# Substitutions in a minibinder against a Flavobacteriaceae DUF2007 protein

An isoleucine projects from a helix of the target, a DUF2007 domain-containing protein from Flavobacteriaceae, into a cluster of nonpolar side chains on an 85-residue minibinder. All structures and outcomes described here are computed, not measured.

Target sequence: MMKEHIKIFTGTSILVNRLAYLLDQINIPSIIKDDRESGRLAGFGTFGDSSELHIFNTDLEQATNVIENFQKEIKK

Starting binder sequence: SLYLSEEETREKVELLARLFGSELIRFIFDEKNAIVEFEIKDPKGLMMKYLSDRDLENFAREFGENASVYYDKRKRSYIIRSYRN

Predicted structure:
Amino acid sequence: MMKEHIKIFTGTSILVNRLAYLLDQINIPSIIKDDRESGRLAGFGTFGDSSELHIFNTDLEQATNVIENFQKEIKK
Amino acid sequence: SLYLSEEETREKVELLARLFGSELIRFIFDEKNAIVEFEIKDPKGLMMKYLSDRDLENFAREFGENASVYYDKRKRSYIIRSYRN
Repeated sequence: MMKEHIKIFTGTSILVNRLAYLLDQINIPSIIKDDRESGRLAGFGTFGDSSELHIFNTDLEQATNVIENFQKEIKK
Repeated sequence: SLYLSEEETREKVELLARLFGSELIRFIFDEKNAIVEFEIKDPKGLMMKYLSDRDLENFAREFGENASVYYDKRKRSYIIRSYRN
């Protein structure tokens, strides 16, 4: 079985860290990738969507409910 | 000048607090002087555990040009300010 990291969410660092916390509660490790080298500047809301959360593909099935519930949480 | 309305700013600040089980205990929106200041009590320590000062500074810059973040250990609170020079 080949393990590889997959991107499961992109957003602000606040939101990425929230999802990382939720996954930690079910013992799923994650990696935050933060694209700080881009010329993206501080500004209005969505302009801070430079952070990505990655997990192993082999953890995706276990993580799916957490990810879906999180996406509902931030939409409303 | 501030980038967002008072209502928009309060909504985002309240969301931040809610996402980490924290409590917004003080909120100042001074449009005339282009200052937003808020205090979030972090009794569970989740903001401290999962958010850096840079994360909070970036959040505050959604409201204005400059940001400062201070943590008051006695109150277990973040005092966060967005302002214009």

That isoleucine is target Ile14, surrounded by binder Leu16, Leu51 and Phe59. Further along the target helix, Arg18 meets binder Leu19 and Phe20, and target Tyr21 lies against binder Leu46 and Tyr50. Each variant makes one substitution in the incumbent, the best binder design up to that point.

## Phenylalanine in place of Leu15

With phenylalanine in place of binder Leu15, the design ranks better and becomes the incumbent. The leucine has no lasting contact with the target, whereas the ring just reaches target Leu15, Glu73 and Ile74. The larger side chain may extend the nonpolar edge of the interface, though the contact is light.

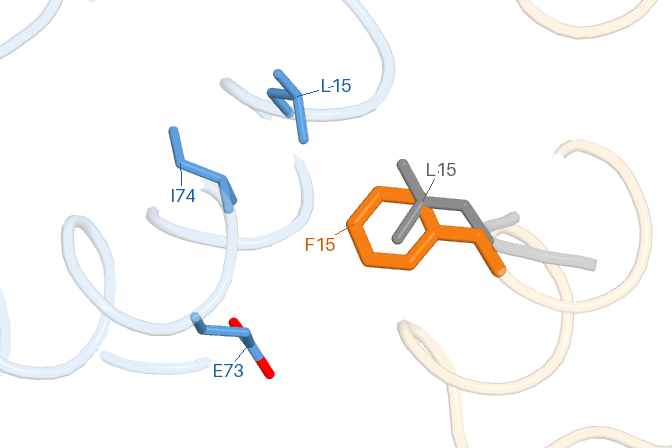
Phenylalanine (orange) in place of binder Leu15 (gray), with target Leu15, Glu73 and Ile74 in blue. Throughout, dashed lines are the polar contacts of just the one model drawn; only those that persist from model to model count as bonds in the text.

## Alanine in place of Leu19

Alanine in place of binder Leu19 is strongly disfavored by the calculation. The leucine rests against target Arg18 and hydrogen-bonds to it through the backbone; the variant cannot be placed reliably. Alanine has the same backbone groups, so the missing side-chain bulk is the likely cause.

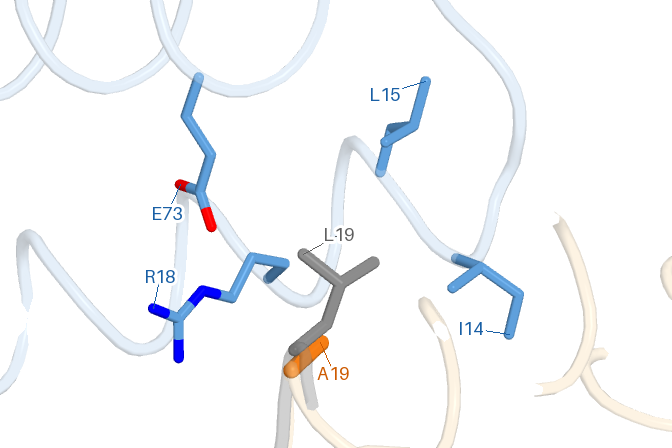
Alanine in place of binder Leu19, with target Ile14, Leu15, Arg18 and Glu73.

## Leucine in place of Arg54

Leucine in place of binder Arg54 ranks lower than the incumbent. The arginine lies against target Arg36 despite their shared positive charge. Leucine removes that repulsion, yet leaves the binding mode uncertain, perhaps because this charged neighborhood suits a polar side chain better.

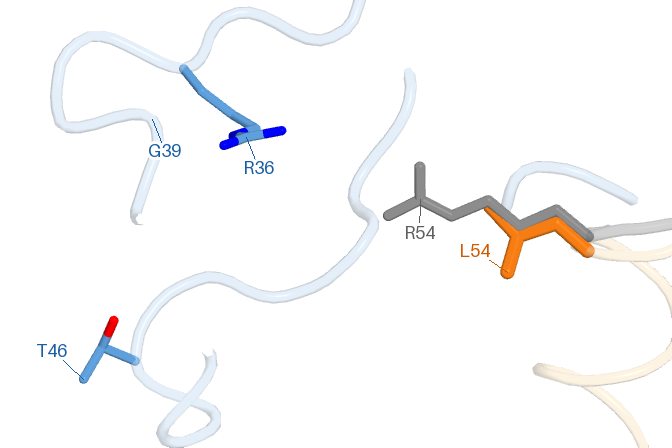
Leucine in place of binder Arg54, with target Arg36, Gly39 and Thr46.

## Tryptophan in place of Phe20

Predicted affinity decreases with tryptophan in place of binder Phe20. Both rings contact target Asn17 and Arg18, and the indole also reaches target Tyr21. Elsewhere, binder Phe15 settles against target Leu15, while binder Lys49 loses a salt bridge to target Asp24. The larger ring may fit less comfortably even though it touches more.

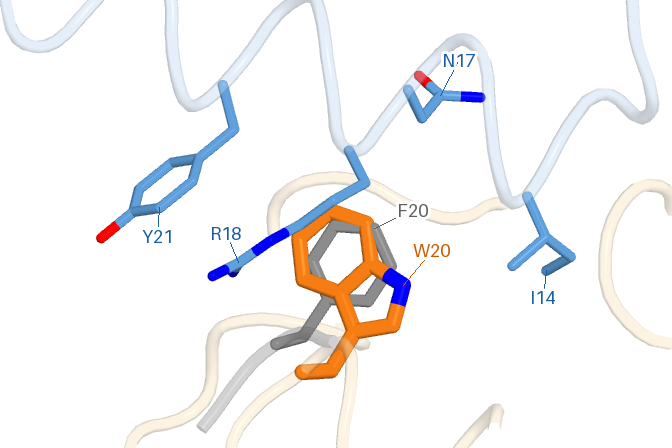
Tryptophan in place of binder Phe20, with target Ile14, Asn17, Arg18 and Tyr21.

## Phenylalanine in place of Tyr50

Phenylalanine in place of binder Tyr50 is far inferior by the score. The tyrosine lies against target Tyr21 and hydrogen-bonds to target Asp24, and the variant yields no dependable model of the complex. Only the hydroxyl is removed, which suggests that its bond to the carboxylate helps anchor the binder.

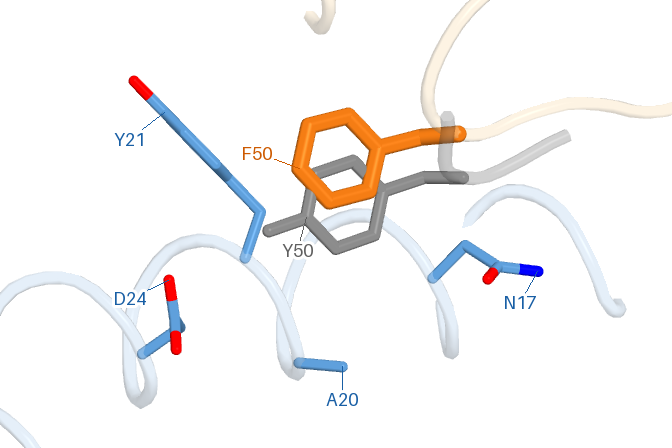
Phenylalanine in place of binder Tyr50, with target Asn17, Ala20, Tyr21 and Asp24.

## Histidine in place of Leu19

Histidine in place of binder Leu19 ranks far worse. Leucine's packing against target Arg18 gives way to an uncertain arrangement. Histidine has the bulk that alanine lacks but is flat and polar, so the position seems to need nonpolar character or a particular shape as well as size.

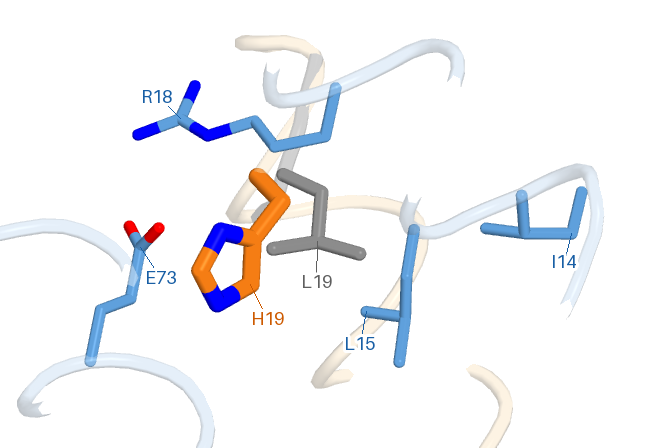
Histidine in place of binder Leu19, overlaid on the earlier design's pose, with target Ile14, Leu15, Arg18 and Glu73.

## Aspartate in place of Asn58

Aspartate in place of binder Asn58 is favored by the calculation and is carried forward with Phe15. The asparagine only grazes target Thr46. The aspartate sits against target Arg36 and forms salt bridges with it and with target Arg40. Adding a negative charge at almost constant size plausibly suits these arginines, and the gain comes even though binder Lys49 loses its salt bridge to target Asp24.

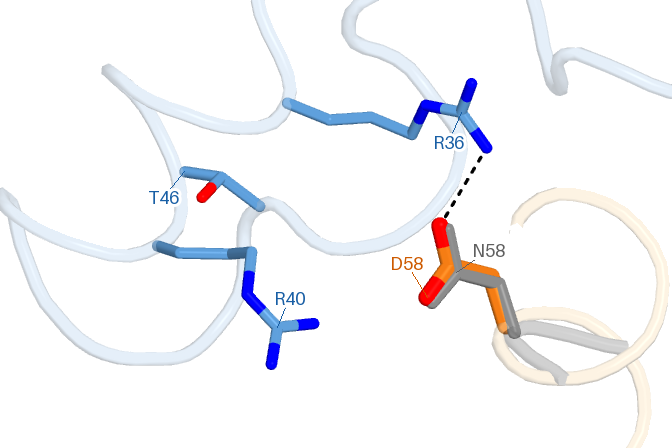
Aspartate in place of binder Asn58, with target Arg36, Arg40 and Thr46.

## Tyrosine in place of Phe29

Tyrosine in place of binder Phe29 leaves the ranking about the same, and the incumbent stands. Neither ring makes steady contact with the target from this position in the binder's first strand, so the added hydroxyl has no evident partner across the interface.

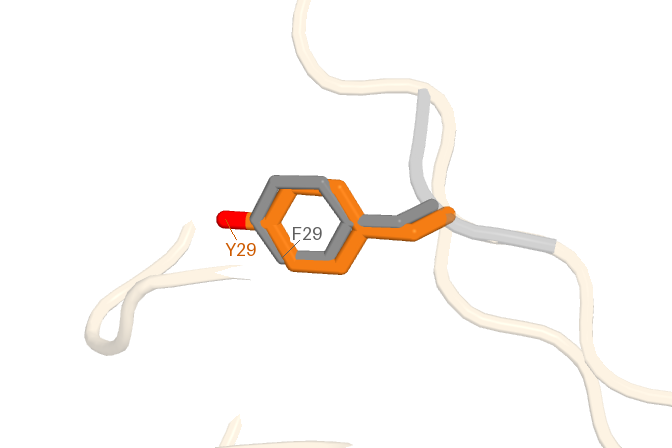
Tyrosine in place of binder Phe29, with no target residue near enough to show.

## Tryptophan in place of Phe20, with Asp58 present

Tryptophan in place of binder Phe20, now in the design carrying Asp58, ranks lower. As before, the indole adds target Tyr21 to the contacts with target Asn17 and Arg18, and binder Phe15 gains contact with target Leu15. This incumbent already lacks the binder Lys49 salt bridge, so its loss cannot explain both results. A poorer fit remains plausible, but the contacts do not show one.

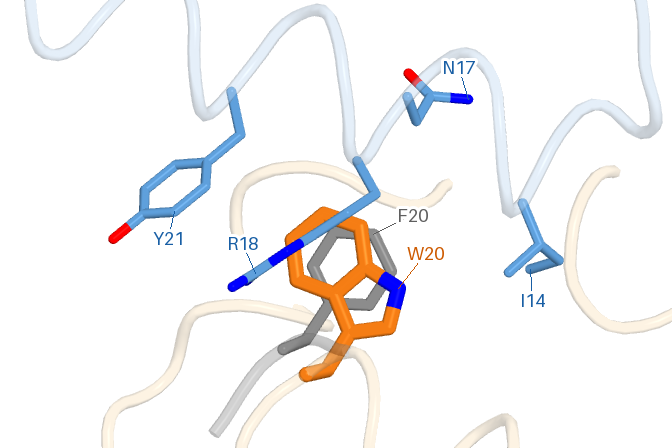
Tryptophan in place of binder Phe20, beside target Ile14, Asn17, Arg18 and Tyr21.

## Tryptophan in place of Ser52

Predicted affinity decreases sharply with tryptophan in place of binder Ser52. This loop serine has no steady target contact, and the variant has no trustworthy pose, so contacts offer no explanation. A bulky indole might distort the loop that also carries binder Leu51.

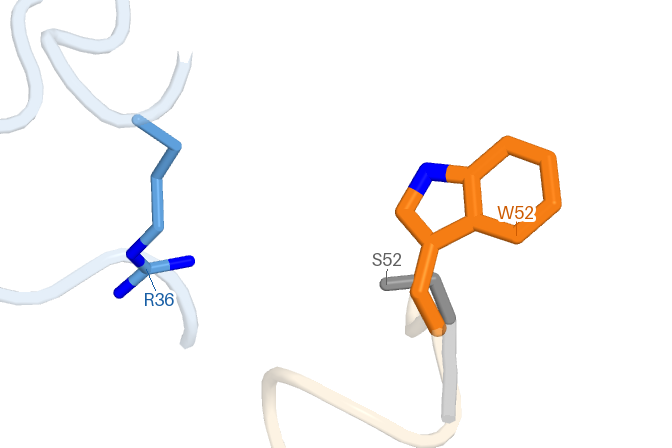
Tryptophan in place of binder Ser52, with target Arg36.

## Proline in place of Leu19

The variant with proline in place of binder Leu19 ranks far lower. Leucine supplies packing and a backbone hydrogen bond to target Arg18, whereas the proline variant cannot be positioned with confidence. Proline lacks leucine's reach and has no amide hydrogen, so it probably also disturbs the binder's first helix.

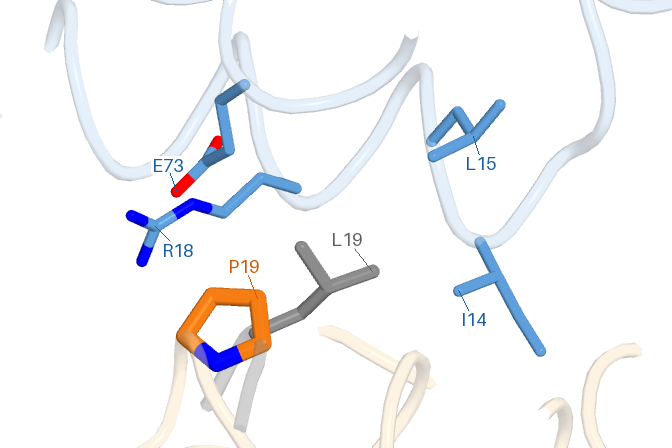
Proline in place of binder Leu19, overlaid on the earlier design's pose, with target Ile14, Leu15, Arg18 and Glu73.

## Glutamate in place of Gly21

Predicted affinity increases with glutamate in place of binder Gly21, and the substitution joins Phe15 and Asp58 in the incumbent. The loop glycine has no steady target contact, while the glutamate hydrogen-bonds to target Tyr21. A carboxylate is a good acceptor for a tyrosine hydroxyl, and this added bond is the likely source of the gain.

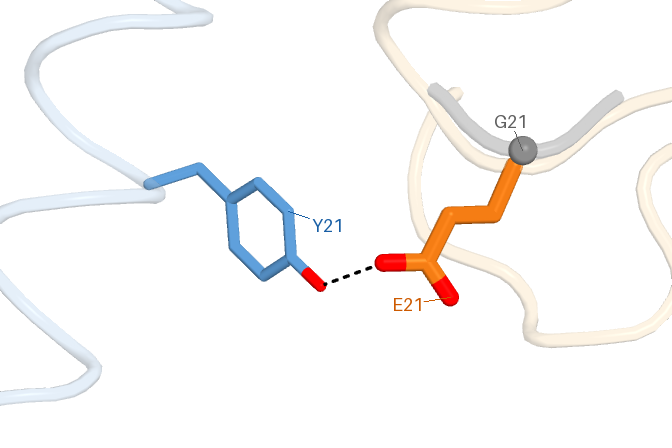
Glutamate in place of binder Gly21, with target Tyr21.

## Glutamate in place of Leu16

Glutamate in place of binder Leu16 is heavily disfavored by the calculation. Like the leucine, it lies against target Ile14, but binder Tyr50 loses its packing against target Asp24. Pressing a carboxylate onto a hydrocarbon side chain probably costs hydration without supplying a polar partner.

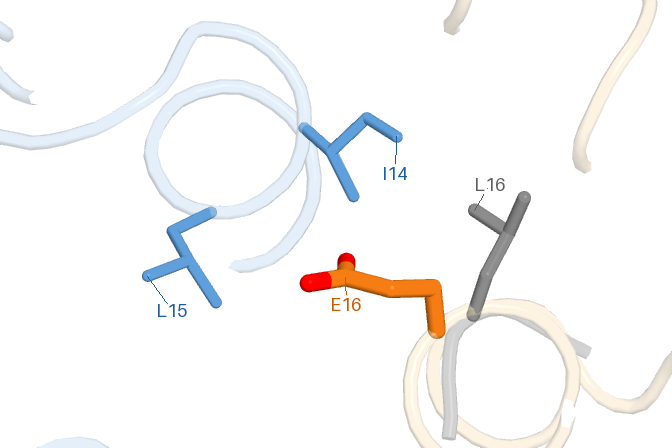
Glutamate in place of binder Leu16, with target Ile14 and Leu15.

## Phenylalanine in place of Leu51

With phenylalanine in place of binder Leu51, the design ranks far worse. The loop leucine nestles against target Ile14 and Asn17, and no reliable complex emerges for the variant. Both side chains are nonpolar, so the ring's size or rigid shape is the probable difficulty.

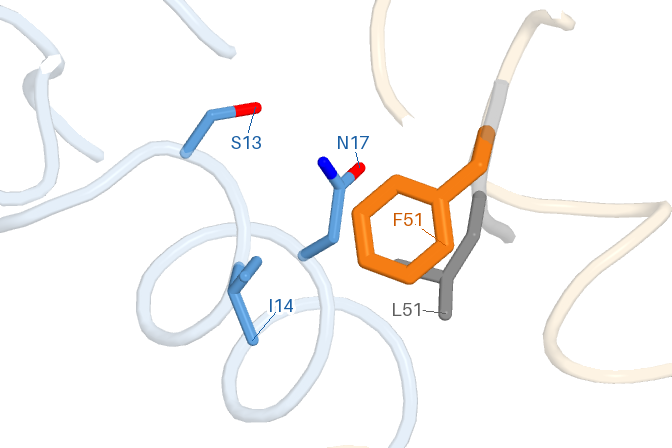
Phenylalanine in place of binder Leu51, with target Ser13, Ile14 and Asn17.

## Tyrosine in place of Leu16

By the score, tyrosine in place of binder Leu16 is far inferior. It keeps the contact with target Ile14 and adds target Leu15. However, binder Tyr50 no longer packs against target Asp24, and binder Arg54 comes near the like charge of target Arg40. Glutamate at position 16 disturbs the same Tyr50 contact, suggesting that leucine helps seat the wider interface.

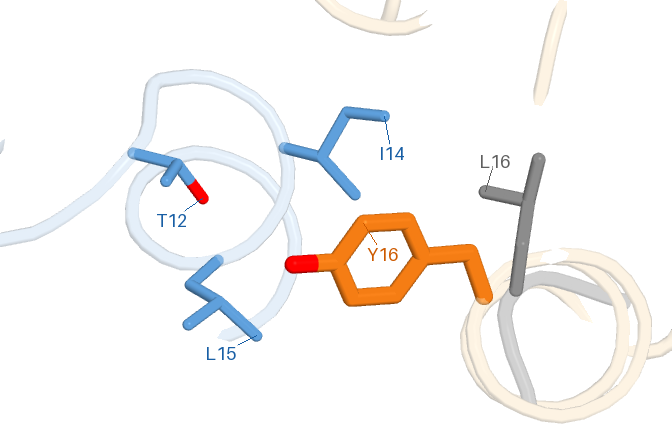
Tyrosine in place of binder Leu16, with target Thr12, Ile14 and Leu15.

## Glutamate in place of Arg54

Glutamate in place of binder Arg54 ranks about level with the incumbent and is not kept. The arginine lies against target Arg36 and hydrogen-bonds to its backbone, at the price of bringing like charges together. Glutamate keeps the packing and trades that bond for a salt bridge. The effects may cancel, while leucine, which ranks lower here, can make neither polar interaction.

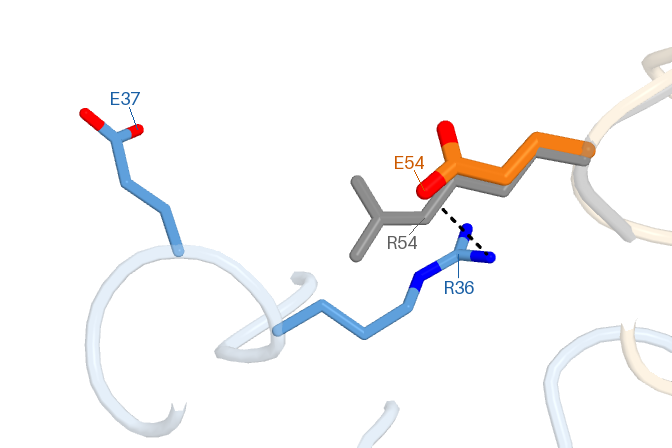
Glutamate in place of binder Arg54, with target Arg36 and Glu37.

## Glutamate in place of Tyr50

Glutamate in place of binder Tyr50 brings a large decrease in predicted affinity. The tyrosine contacts target Tyr21 and Asp24 and hydrogen-bonds to the latter; the variant's placement is uncertain. Like phenylalanine, a charged glutamate cannot donate that bond, and it may also repel the aspartate.

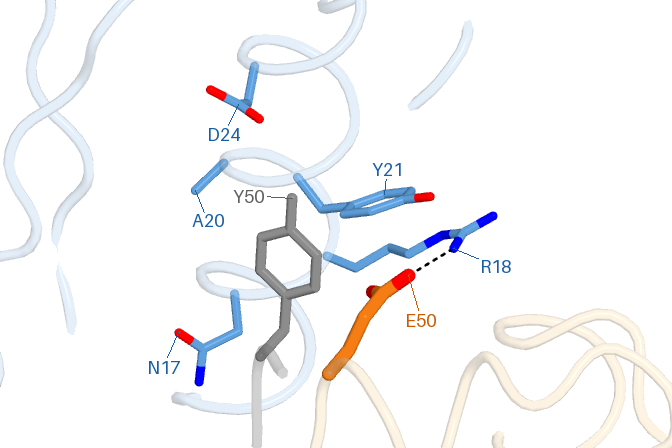
Glutamate in place of binder Tyr50, with target Asn17, Arg18, Ala20, Tyr21 and Asp24.

## Valine in place of Leu51

Valine in place of binder Leu51 ranks far lower. It still touches target Ile14 but no longer reaches target Asn17. Binder Phe20 also leaves that asparagine and, along with binder Asp55, gains contact with target Ile14. Binder Tyr50 loses both its packing and its hydrogen bond with target Asp24. The shorter side chain appears to let the interface shift.

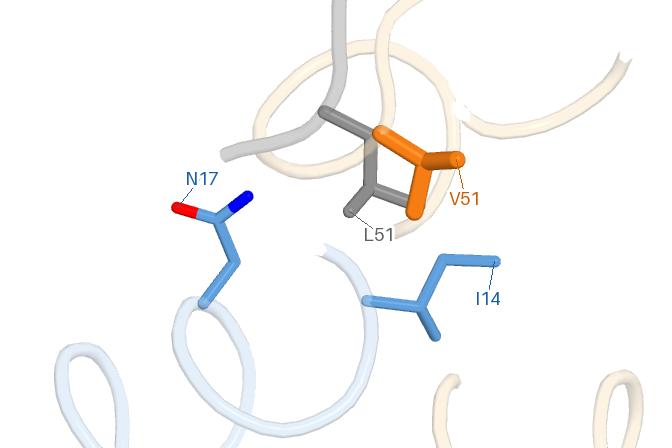
Valine in place of binder Leu51, with target Ile14 and Asn17.

## Alanine in place of Thr9

Predicted affinity is essentially unchanged with alanine in place of binder Thr9, and the threonine stays. Neither residue engages the target steadily from this part of the first helix, which is consistent with the neutral result.

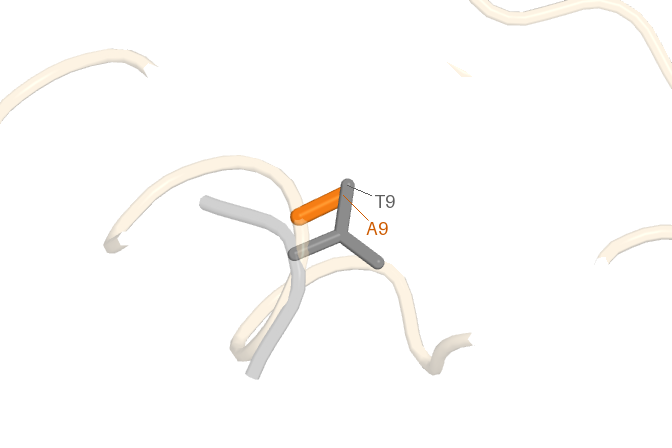
Alanine in place of binder Thr9, with no target residue near enough to show.

## The design with Phe15, Glu21 and Asp58

The best design overall has phenylalanine in place of Leu15, glutamate in place of Gly21 and aspartate in place of Asn58. It ranks far better than the start, and its interface is predicted with confidence.

Final binder sequence: SLYLSEEETREKVEFLARLFESELIRFIFDEKNAIVEFEIKDPKGLMMKYLSDRDLEDFAREFGENASVYYDKRKRSYIIRSYRN

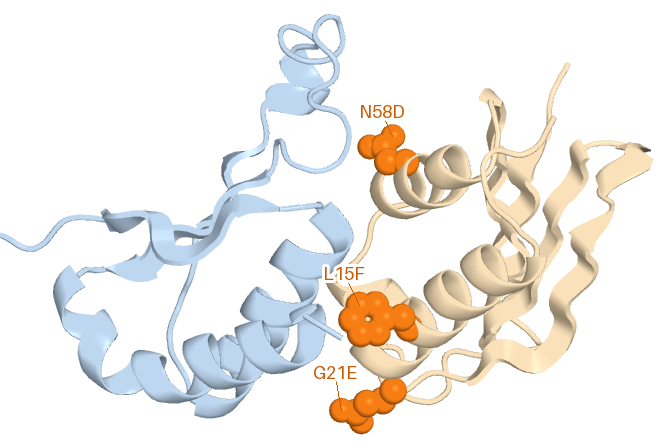
The whole final complex, with the target in pale blue, the binder in pale orange and the side chains that differ from the start as orange spheres.

## What the target wants from a binder

The predictions favor closely fitted nonpolar side chains along the target helix: binder Leu16 on target Ile14, binder Leu51 on target Ile14 and Asn17, and binder Leu19 on target Arg18 and Glu73. Every replacement tried for these leucines, whether smaller, aromatic or charged, ranks far worse. At binder position 20, facing target Asn17 and Arg18, phenylalanine is preferred to tryptophan. Binder position 50 calls for tyrosine, with its ring on target Tyr21 and its hydroxyl available to target Asp24. Binder Leu46, Asp55 and Phe59 also contact the target, but no variant tests them.

Around this core, the calculation favors phenylalanine at binder position 15, which rests on target Ile74 in the final model. It also favors carboxylates that have partners: binder Glu21 for target Tyr21, and binder Asp58 for target Arg36. Binder position 54 accepts arginine or glutamate about equally, and leucine less well. The predictions argue against placing an acid on target Ile14 or beside target Asp24, resizing binder Leu51, or putting tryptophan next to it at position 52.